# Design review: a nanobody against a Nostocales plasmid stabilization protein

Target sequence: MNLGIDSSNQQLNKNKVVFLDKARIALDALQNDEQAKVMHVINCLEEFPNSSLVKINQLKSIPNYFIARSGIYRIIFEFKPEQITIVDIVNRNRLEMLYSSLA

Starting nanobody: QVQLVESGGGVVQPGRSLRLSCAASGFTGAVLSMGWYRQAPGKQRELVASILLILGLINYADSVKGRFTISRDNSKNTMYLQMNSLKPEDTAVYYCAKYALEEDGIAEYWGQGTQVTVSS

In silico complex, binder last:
């Protein structure tokens, strides 16, 4: 029945996910349980913007940049056709410590 | 209570400069980005210049590149827009905006606007 959606071909429009060095370092520094949760969200970005169930917000001030939430972590990424670039992974508390004084 | 207050607008001749200021107070969450927007009569509001703080990225509209400079003074919670070589087409109400992280999203906050008029 599902000739046009054979599982062997359904990946043709998945995003390639690449990490900038800063994001790779941040990911590797997480404890195993947290790393797994963050990677789950990042794996969902392969389907972005389609059928994602994770909370994602656009950064309106800069084209093509988005933030995904994983618990206390925020995953900052750039989206271009068929490519997701993970730019940074940041603890919300650290963001508040670094940037609340700029208000 | 969050407040953004613009100042520095006025009437100037073409080729002159103005410096806009945006003083902020009352923010409790992390500010992710900030910027200047403008709206001319009968036009849609447009981004002029912005800073994405967590990445240190600065963006300018093509129409102002090389003439306008966005900056900020951390000690005064103030953002600036230095506008050089002003042209009549820069005439607009200029707004500052800040985007702050919240539990389930990004909140945007706007100032009241300051009028910039460039005419002979």
């Amino acid at each position: 029945m599902n000739l046009g959606i054979d599982s062997s071909n359904q990946q043709l429009n998945k995003n390639k996910v690449v990490f900038l060095d800063k994001a790779r370092i941040a990911l590797d520094a997480l404890q195993n349980d947290e790393q797994a949760k963050v990677m789950h969200v990042i794996n969902c970005l392969e389907e972005f913007p389609n059928s994602s169930l994770v909370k994602i917000n656009q950064l309106k001030s800069i084209p093509n940049y988005f933030i995904a939430r994983s618990g206390i972590y925020r995953i900052i990424f750039e989206f271009k056709p068929e490519q997701i670039t993970i730019v940074d992974i940041v603890n919300r508390n650290r963001l508040e410590m670094l940037y609340s004084s700029l208000a | 209570q969050v407040q953004l207050v613009e100042s520095g607008g006025g009437v100037v001749q073409p080729g002159r400069s103005l410096r806009l200021s945006c003083a902020a107070s009352g923010f409790t969450g992390a500010v992710l980005s900030m910027g200047w927007y403008r709206q001319a009569p009968g036009k849609q509001r447009e981004l002029v210049a912005s800073i994405l703080l967590i990445l240190g990225l600065i963006n300018y509209a093509d129409s102002v590149k090389g003439r306008f400079t966005i900056s900020r003074d951390n000690s005064k919670n103030t953002m600036y827009l230095q506008m050089n070589s002003l042209k009549p087409e820069d005439t607009a109400v200029y707004y500052c905006a800040k985007y702050a992280l919240e539990e389930d999203g990004i909140a945007e906050y706007w100032g009241q606007g300051t009028q910039v008029t460039v005419s002979s």

The site on the plasmid stabilization protein combined a loop from Leu59 to Ile62, nonpolar strand residues (Tyr65, Ile76, Val87), a basic patch (Lys55, Arg69) and a helix carrying Leu95 and Tyr99. All structures and binding outcomes here were computed, not measured.

Each candidate was compared with the parent sequence, the best design up to that point. Substitutions were always in the binder, and target residues are labelled as such.

## 1. Ser33 to Arg, Leu101 to Ile, Glu108 to Asp

Ser33 in CDR1 hydrogen-bonded to target Ser61. In CDR3, Leu101 lay against target Arg74 and Arg92, and Glu108 formed a salt bridge with target Lys60. Together, the substitutions badly hurt predicted binding. No reliable pose emerged, and the loss could not be assigned to any one change.

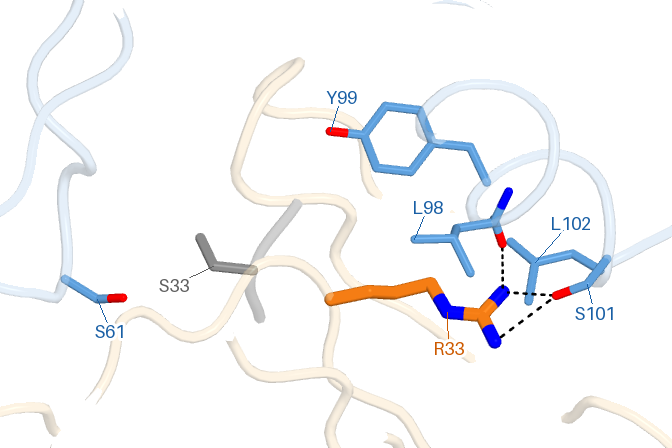
Ser33 to Arg near target Ser61 and Tyr99, with the old side chain gray, the new one orange and target residues blue. These views use one predicted model apiece and draw its polar contacts as dashes; a bond that most other predictions lack is treated as absent in the text.

## 2. Ile106 to Leu

Ile106 in CDR3 rested on target Asn57. For predicted binding, leucine was detrimental. The complex could not be modelled with confidence, so a preference for isoleucine's branching near the backbone remained a guess.

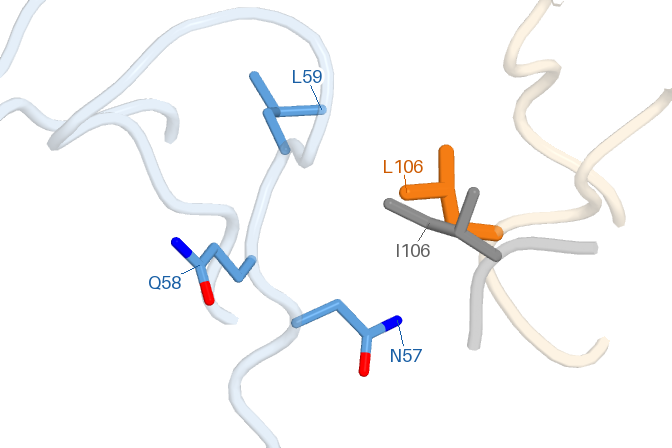
Ile106 to Leu, with target Asn57, Gln58 and Leu59.

## 3. Asp104 to Gln

Asp104 in CDR3 formed salt bridges with target Lys55 and Arg69. With glutamine swapped in, the candidate was expected to bind much like the parent sequence, which was retained. The neutral amide found no lasting partner, and binder Leu101 lost target Arg92. The salt bridges apparently added little, perhaps because water competed for the charges.

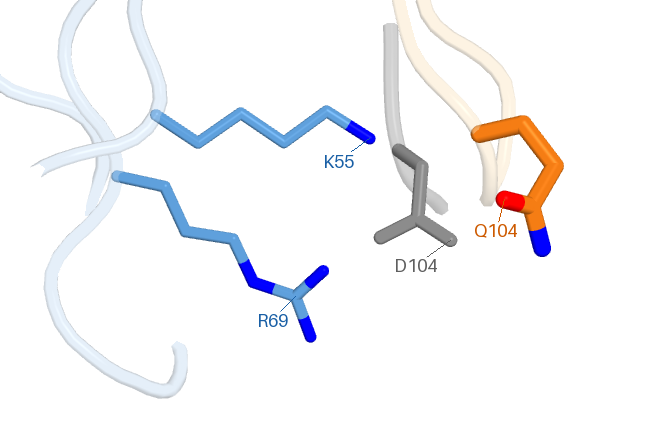
Asp104 to Gln, with target Lys55 and Arg69.

## 4. Asp104 to His

Histidine replaced the same aspartate at the target's basic patch. Modelled binding was roughly preserved, and the parent sequence stayed. His104 only grazed target Arg69, again suggesting that a negative charge was dispensable here.

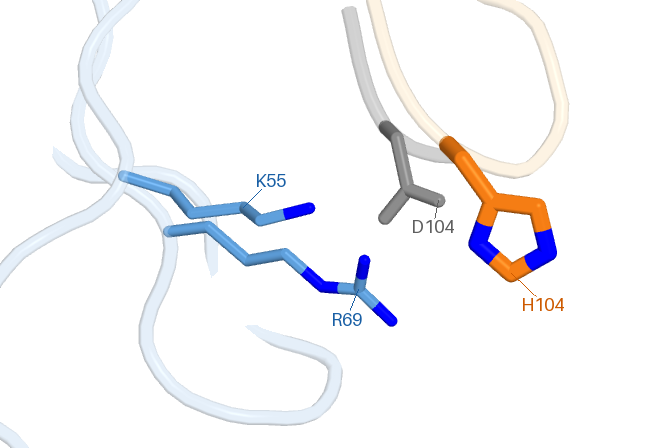
Asp104 to His, with target Lys55 and Arg69.

## 5. Phe27 to Ile, Leu53 to Gly, Lys98 to Asn

Phe27 in CDR1 contacted target Ala103, Leu53 in CDR2 lay against target Tyr99 and Leu102, and Lys98 in CDR3 brushed target Leu102 and Ala103. Much weaker binding was computed, with no dependable pose. Glycine may have removed useful nonpolar surface and loosened CDR2, but its effect was not isolated.

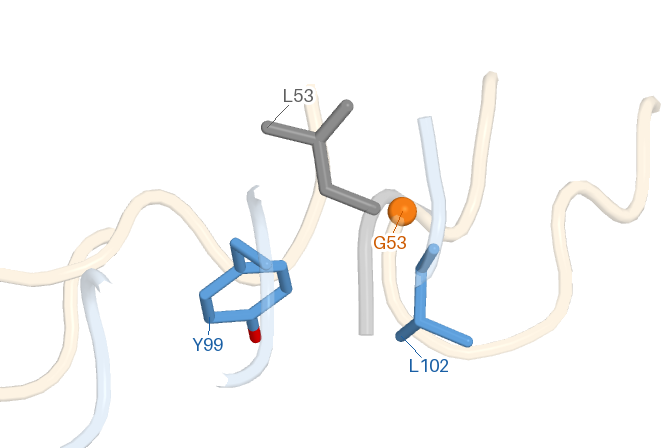
Leu53 to Gly, with target Tyr99 and Leu102.

## 6. Leu55 to Met

Leu55 in CDR2 sat on target Tyr65 and Val87. Methionine hurt predicted binding. The binder's placement was too uncertain to reveal contacts, though a flexible, unbranched chain may have fitted this patch less well.

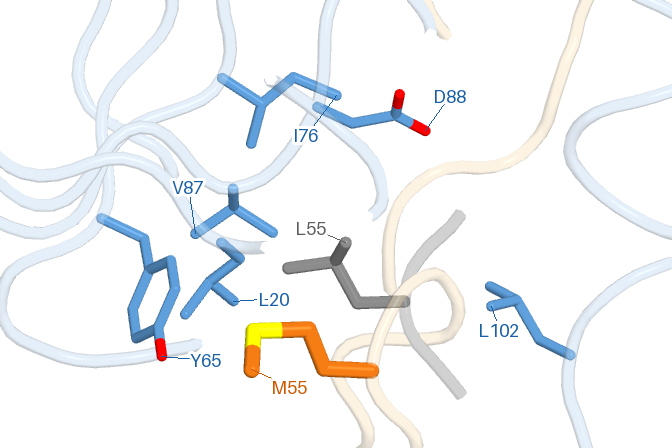
Leu55 to Met, with target Tyr65, Ile76 and Val87.

## 7. Leu52 to Ile

Leu52 in CDR2 contacted target Leu59 and Ile62. For predicted binding, isoleucine was highly beneficial, and this candidate became the parent sequence.

Ile52 lay against target Ser61 and Ile62. Binder Val31 gained a backbone-to-backbone hydrogen bond with target Tyr99, while binder Phe27 left target Ala103. Binder Ile54 traded target Leu95 for Leu59, and binder Leu55 traded target Val87 for Ile62. Moving the side-chain branch closer to the backbone probably reseated CDR2 and its neighbours.

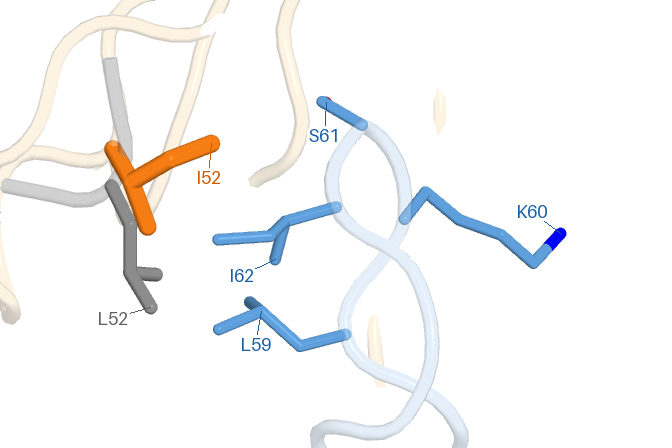
Leu52 to Ile, with target Leu59, Ser61 and Ile62.

## 8. Ser50 to Ile

Ser50 in CDR2 hydrogen-bonded to the backbone of target Ser61. With isoleucine swapped in, the design ended up a far weaker predicted binder. Ile50 still touched target Ser61 but made no hydrogen bond. Binder Ile52 lost that same partner, although binder Ile54 regained target Leu95. The position seemed to need a small polar group.

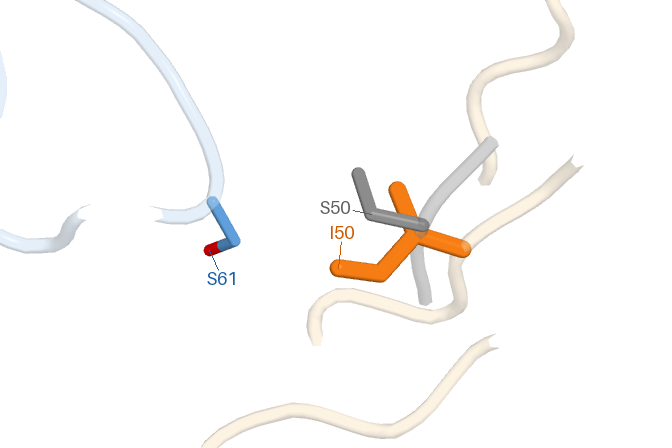
Ser50 to Ile, with target Ser61.

## 9. Val31 to Ile, Glu102 to Ser, Gly105 to Arg

Val31 in CDR1 shared a backbone hydrogen bond with target Tyr99. In CDR3, Glu102 skimmed target Arg74 and Gly105 skimmed target Asn57. Modelled binding under these substitutions was impaired.

Ile31 kept the bond and reached target Ser101, Ser102 had no stable contact, and Arg105 remained marginal. Binder Asp104 gained a backbone hydrogen bond to target Asn57, while binder Glu103 lost its own to target Arg69. A more positive CDR3 may have suited the basic surface poorly, but the contacts did not settle the cause.

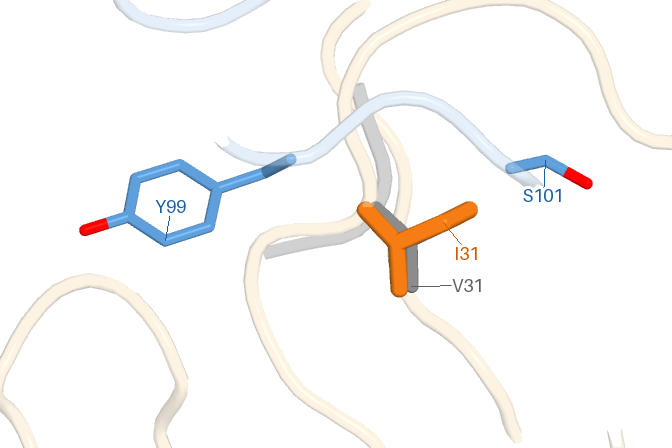
Val31 to Ile, with target Tyr99 and Ser101.

## 10. Ile54 to Met

Ile54 in CDR2 nestled among target Leu59, Ile76 and Tyr99. Far weaker binding was computed for methionine. Of those partners, Met54 kept only target Ile76, and binder Val31 and Leu53 both lost target Tyr99. A salt bridge from binder Asp104 to target Lys55 did not compensate. Compact, branched isoleucine probably helped hold both loops against the target helix.

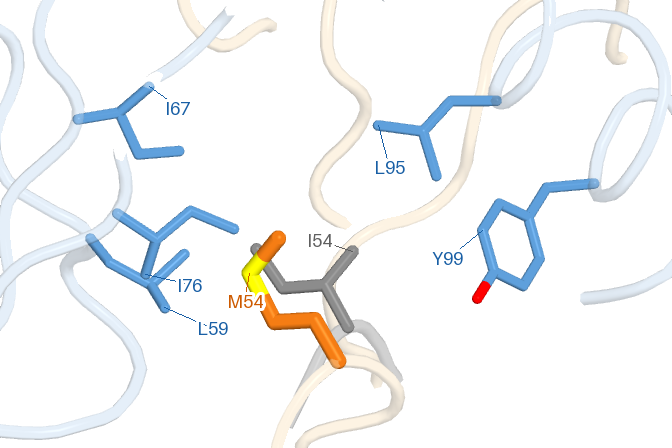
Ile54 to Met, with target Leu59, Ile76 and Tyr99.

## 11. Ala30 to Ser, Ile106 to Leu, Glu108 to Asp

Ala30 in CDR1 lay against target Leu95, Glu96 and Tyr99. Ile106 touched target Asn57, and Glu108 paired with target Lys60. The combination severely hurt predicted binding and gave no trustworthy pose. Leu106 had been unfavorable alone in candidate 2 and probably contributed. The shorter Asp108 had also appeared in candidate 1 but was never tested separately.

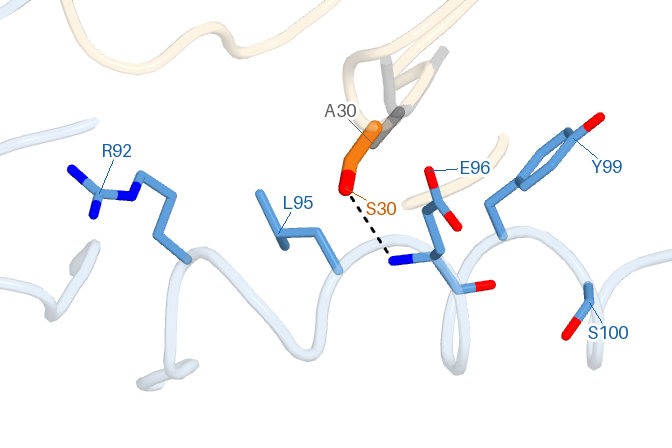
Ala30 to Ser, with target Leu95, Glu96 and Tyr99.

## 12. Tyr99 to Glu

The binder's own Tyr99, in CDR3, leaned on target Lys60. For predicted binding, glutamate was beneficial, and it joined Ile52 in the parent sequence.

Glu99 contacted target Leu59 and Lys60, and hydrogen-bonded to the backbone of target Lys60 and Ser61 and to that serine's side chain. Binder Asn59 gained target Ile62, while binder Ile54 lost target Leu59. A carboxylate probably satisfied the loop's hydrogen-bond donors better than the aromatic side chain had.

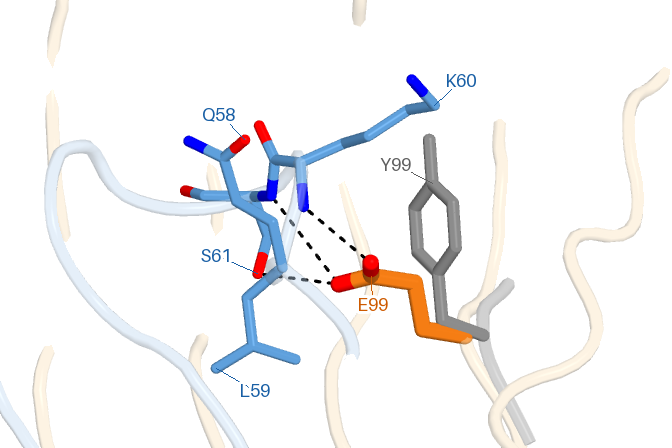
Binder Tyr99 to Glu, with target Leu59, Lys60 and Ser61.

## 13. Ile52 to Leu

Ile52 rested on target Ile62 at this stage. With leucine swapped back in, the design ended up a much weaker predicted binder.

Leu52 touched target Ile62 and Tyr65, and binder Leu32 and Leu57 gained nonpolar contacts. However, binder Leu53 lost target Tyr99, binder Leu55 lost target Ile62, and binder Asn59 lost a hydrogen bond to the backbone of target Ser61. As in candidate 7, isoleucine seemed to act by positioning its neighbours.

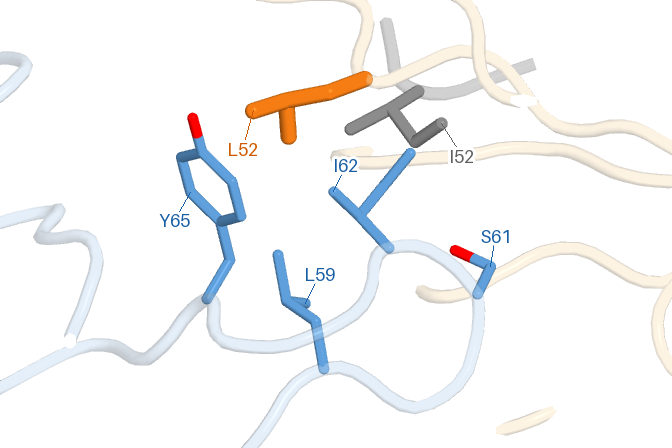
Ile52 to Leu, with target Ser61, Ile62 and Tyr65.

## 14. Glu102 to Leu

Glu102 in CDR3 made only glancing contact with target Arg74 and Arg92. Modelled binding under leucine was essentially preserved, and the substitution was not carried forward. The leucine only brushed target Arg74, suggesting a peripheral position. Added contacts from binder Leu53 and Asn77 to the target's C-terminal region brought no evident benefit.

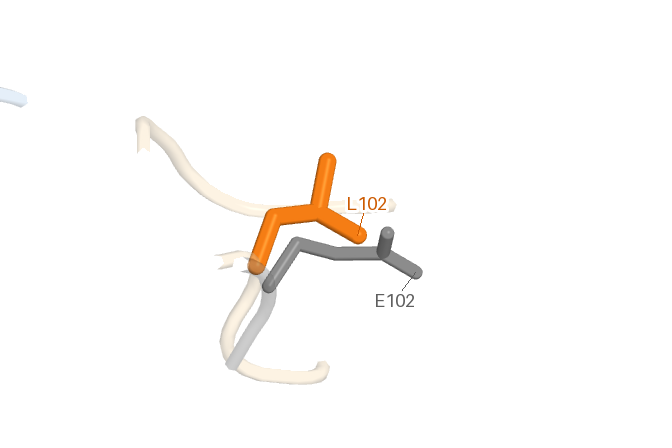
Binder Glu102 to Leu, with no target residue near enough to draw.

## 15. Ile54 to Trp, Leu55 to Ser, Glu99 to Asp

Ile54 touched target Ile76, Leu55 covered target Ile62, Tyr65 and Val87, and Glu99 held the target loop from Leu59 to Ser61. Much weaker binding was computed for the combination.

Trp54 contacted target Ile76, Asp88 and Tyr99, with backbone hydrogen bonds to target Lys22 and Tyr99. Ser55 hardly reached the target, while Asp99 kept glutamate's contacts. Binder Leu47 and Ser50 lost target Ser61. Extra bulk at 54 and lost nonpolar surface at 55 may have displaced CDR2, though neither was isolated.

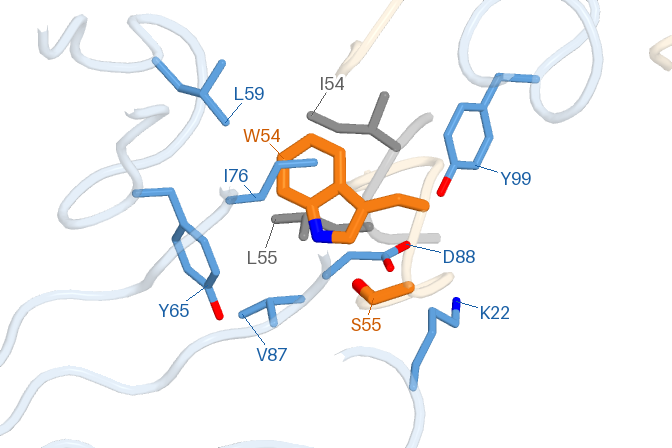
Ile54 to Trp and Leu55 to Ser, with target Lys22, Tyr65, Ile76, Val87 and Tyr99.

## 16. Leu55 to Ile, Gly56 to Asp, Ala107 to Gly

Leu55 covered target Ile62, Tyr65 and Val87, whereas Gly56 in CDR2 and Ala107 in CDR3 had no consistent target partner. The substitutions helped predicted binding, and all entered the parent sequence. Ile55 kept target Tyr65 and Val87 but not Ile62, and Asp56 and Gly107 remained unengaged. The contacts did not explain the gain, and no single substitution could be credited.

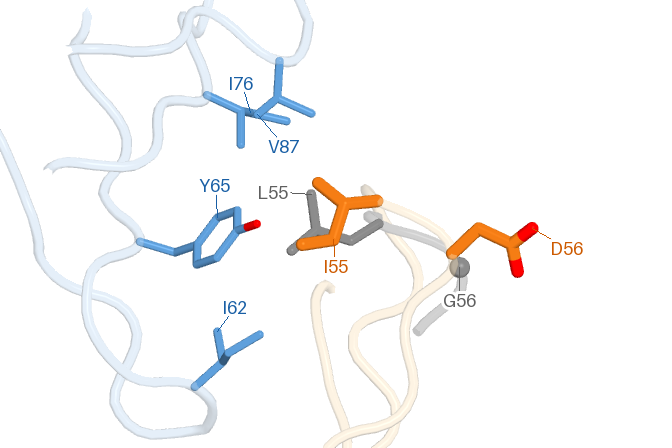
Leu55 to Ile and Gly56 to Asp, with target Ile62, Tyr65 and Val87.

## 17. Ser33 to Phe

Ser33 in CDR1 hydrogen-bonded to target Ser61. With phenylalanine swapped in, the design was expected to bind far more weakly.

The ring lay on target Ser61 and Ile62, and binder Leu32, Tyr37 and Ile54 found new contacts. However, binder Ser50 lost its hydrogen bond to target Ser61, binder Leu47 left that serine, and binder Val31 lost its bond to target Tyr99. Bulk probably disrupted a close polar fit, as arginine may have in candidate 1.

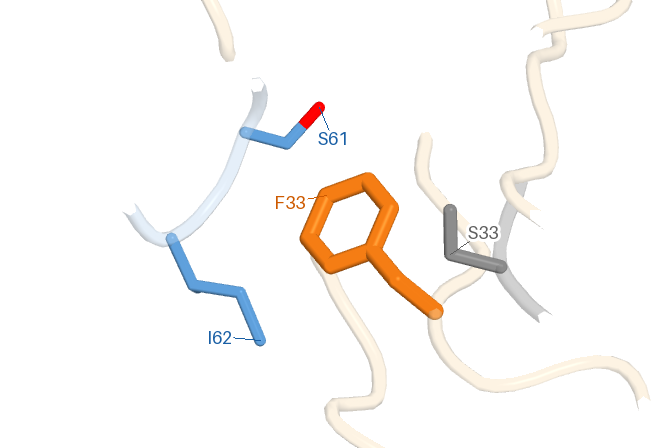
Ser33 to Phe, with target Ser61 and Ile62.

## The final design and what the target favored

Candidate 16 was the best overall, with a confidently modelled interface and far better predicted binding than the start. It carried Leu52 to Ile, Leu55 to Ile, Gly56 to Asp, Tyr99 to Glu and Ala107 to Gly.

Final sequence: QVQLVESGGGVVQPGRSLRLSCAASGFTGAVLSMGWYRQAPGKQRELVASIILIIDLINYADSVKGRFTISRDNSKNTMYLQMNSLKPEDTAVYYCAKEALEEDGIGEYWGQGTQVTVSS

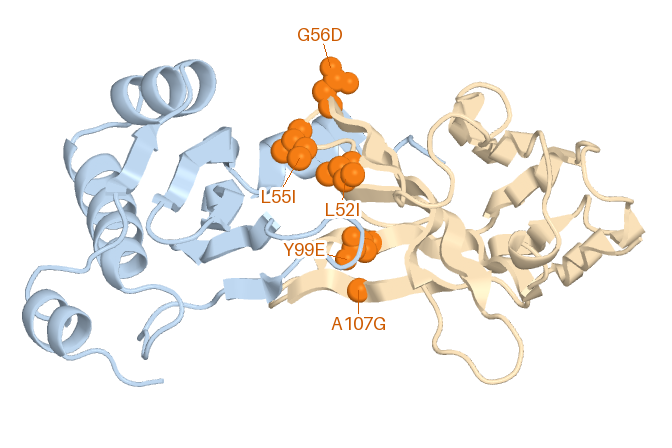
The final complex, with the target pale blue, the binder pale orange and side chains that differ from the start as orange spheres.

The predictions favored a polar network around target Lys60 and Ser61, built from small serines at binder positions 33 and 50 and glutamate at 99. Beside it they favored branched aliphatic side chains in CDR2: Ile52 on target Ile62, Ile54 on target Ile76 and Tyr99, and isoleucine or leucine at 55 on target Tyr65 and Val87. Binder Ala30, Leu53 and the Val31 backbone held target Tyr99, while binder Ile106 met target Asn57 and binder Glu108 paired with target Lys60. Binder positions 102 and 104 tolerated the single substitutions tried.

The predictions argued against bulk at 33 or 50, methionine at 54 or 55, and leucine at 52 or 106. Added contacts generally did not make up for a disturbed hold on target Ser61 or Tyr99.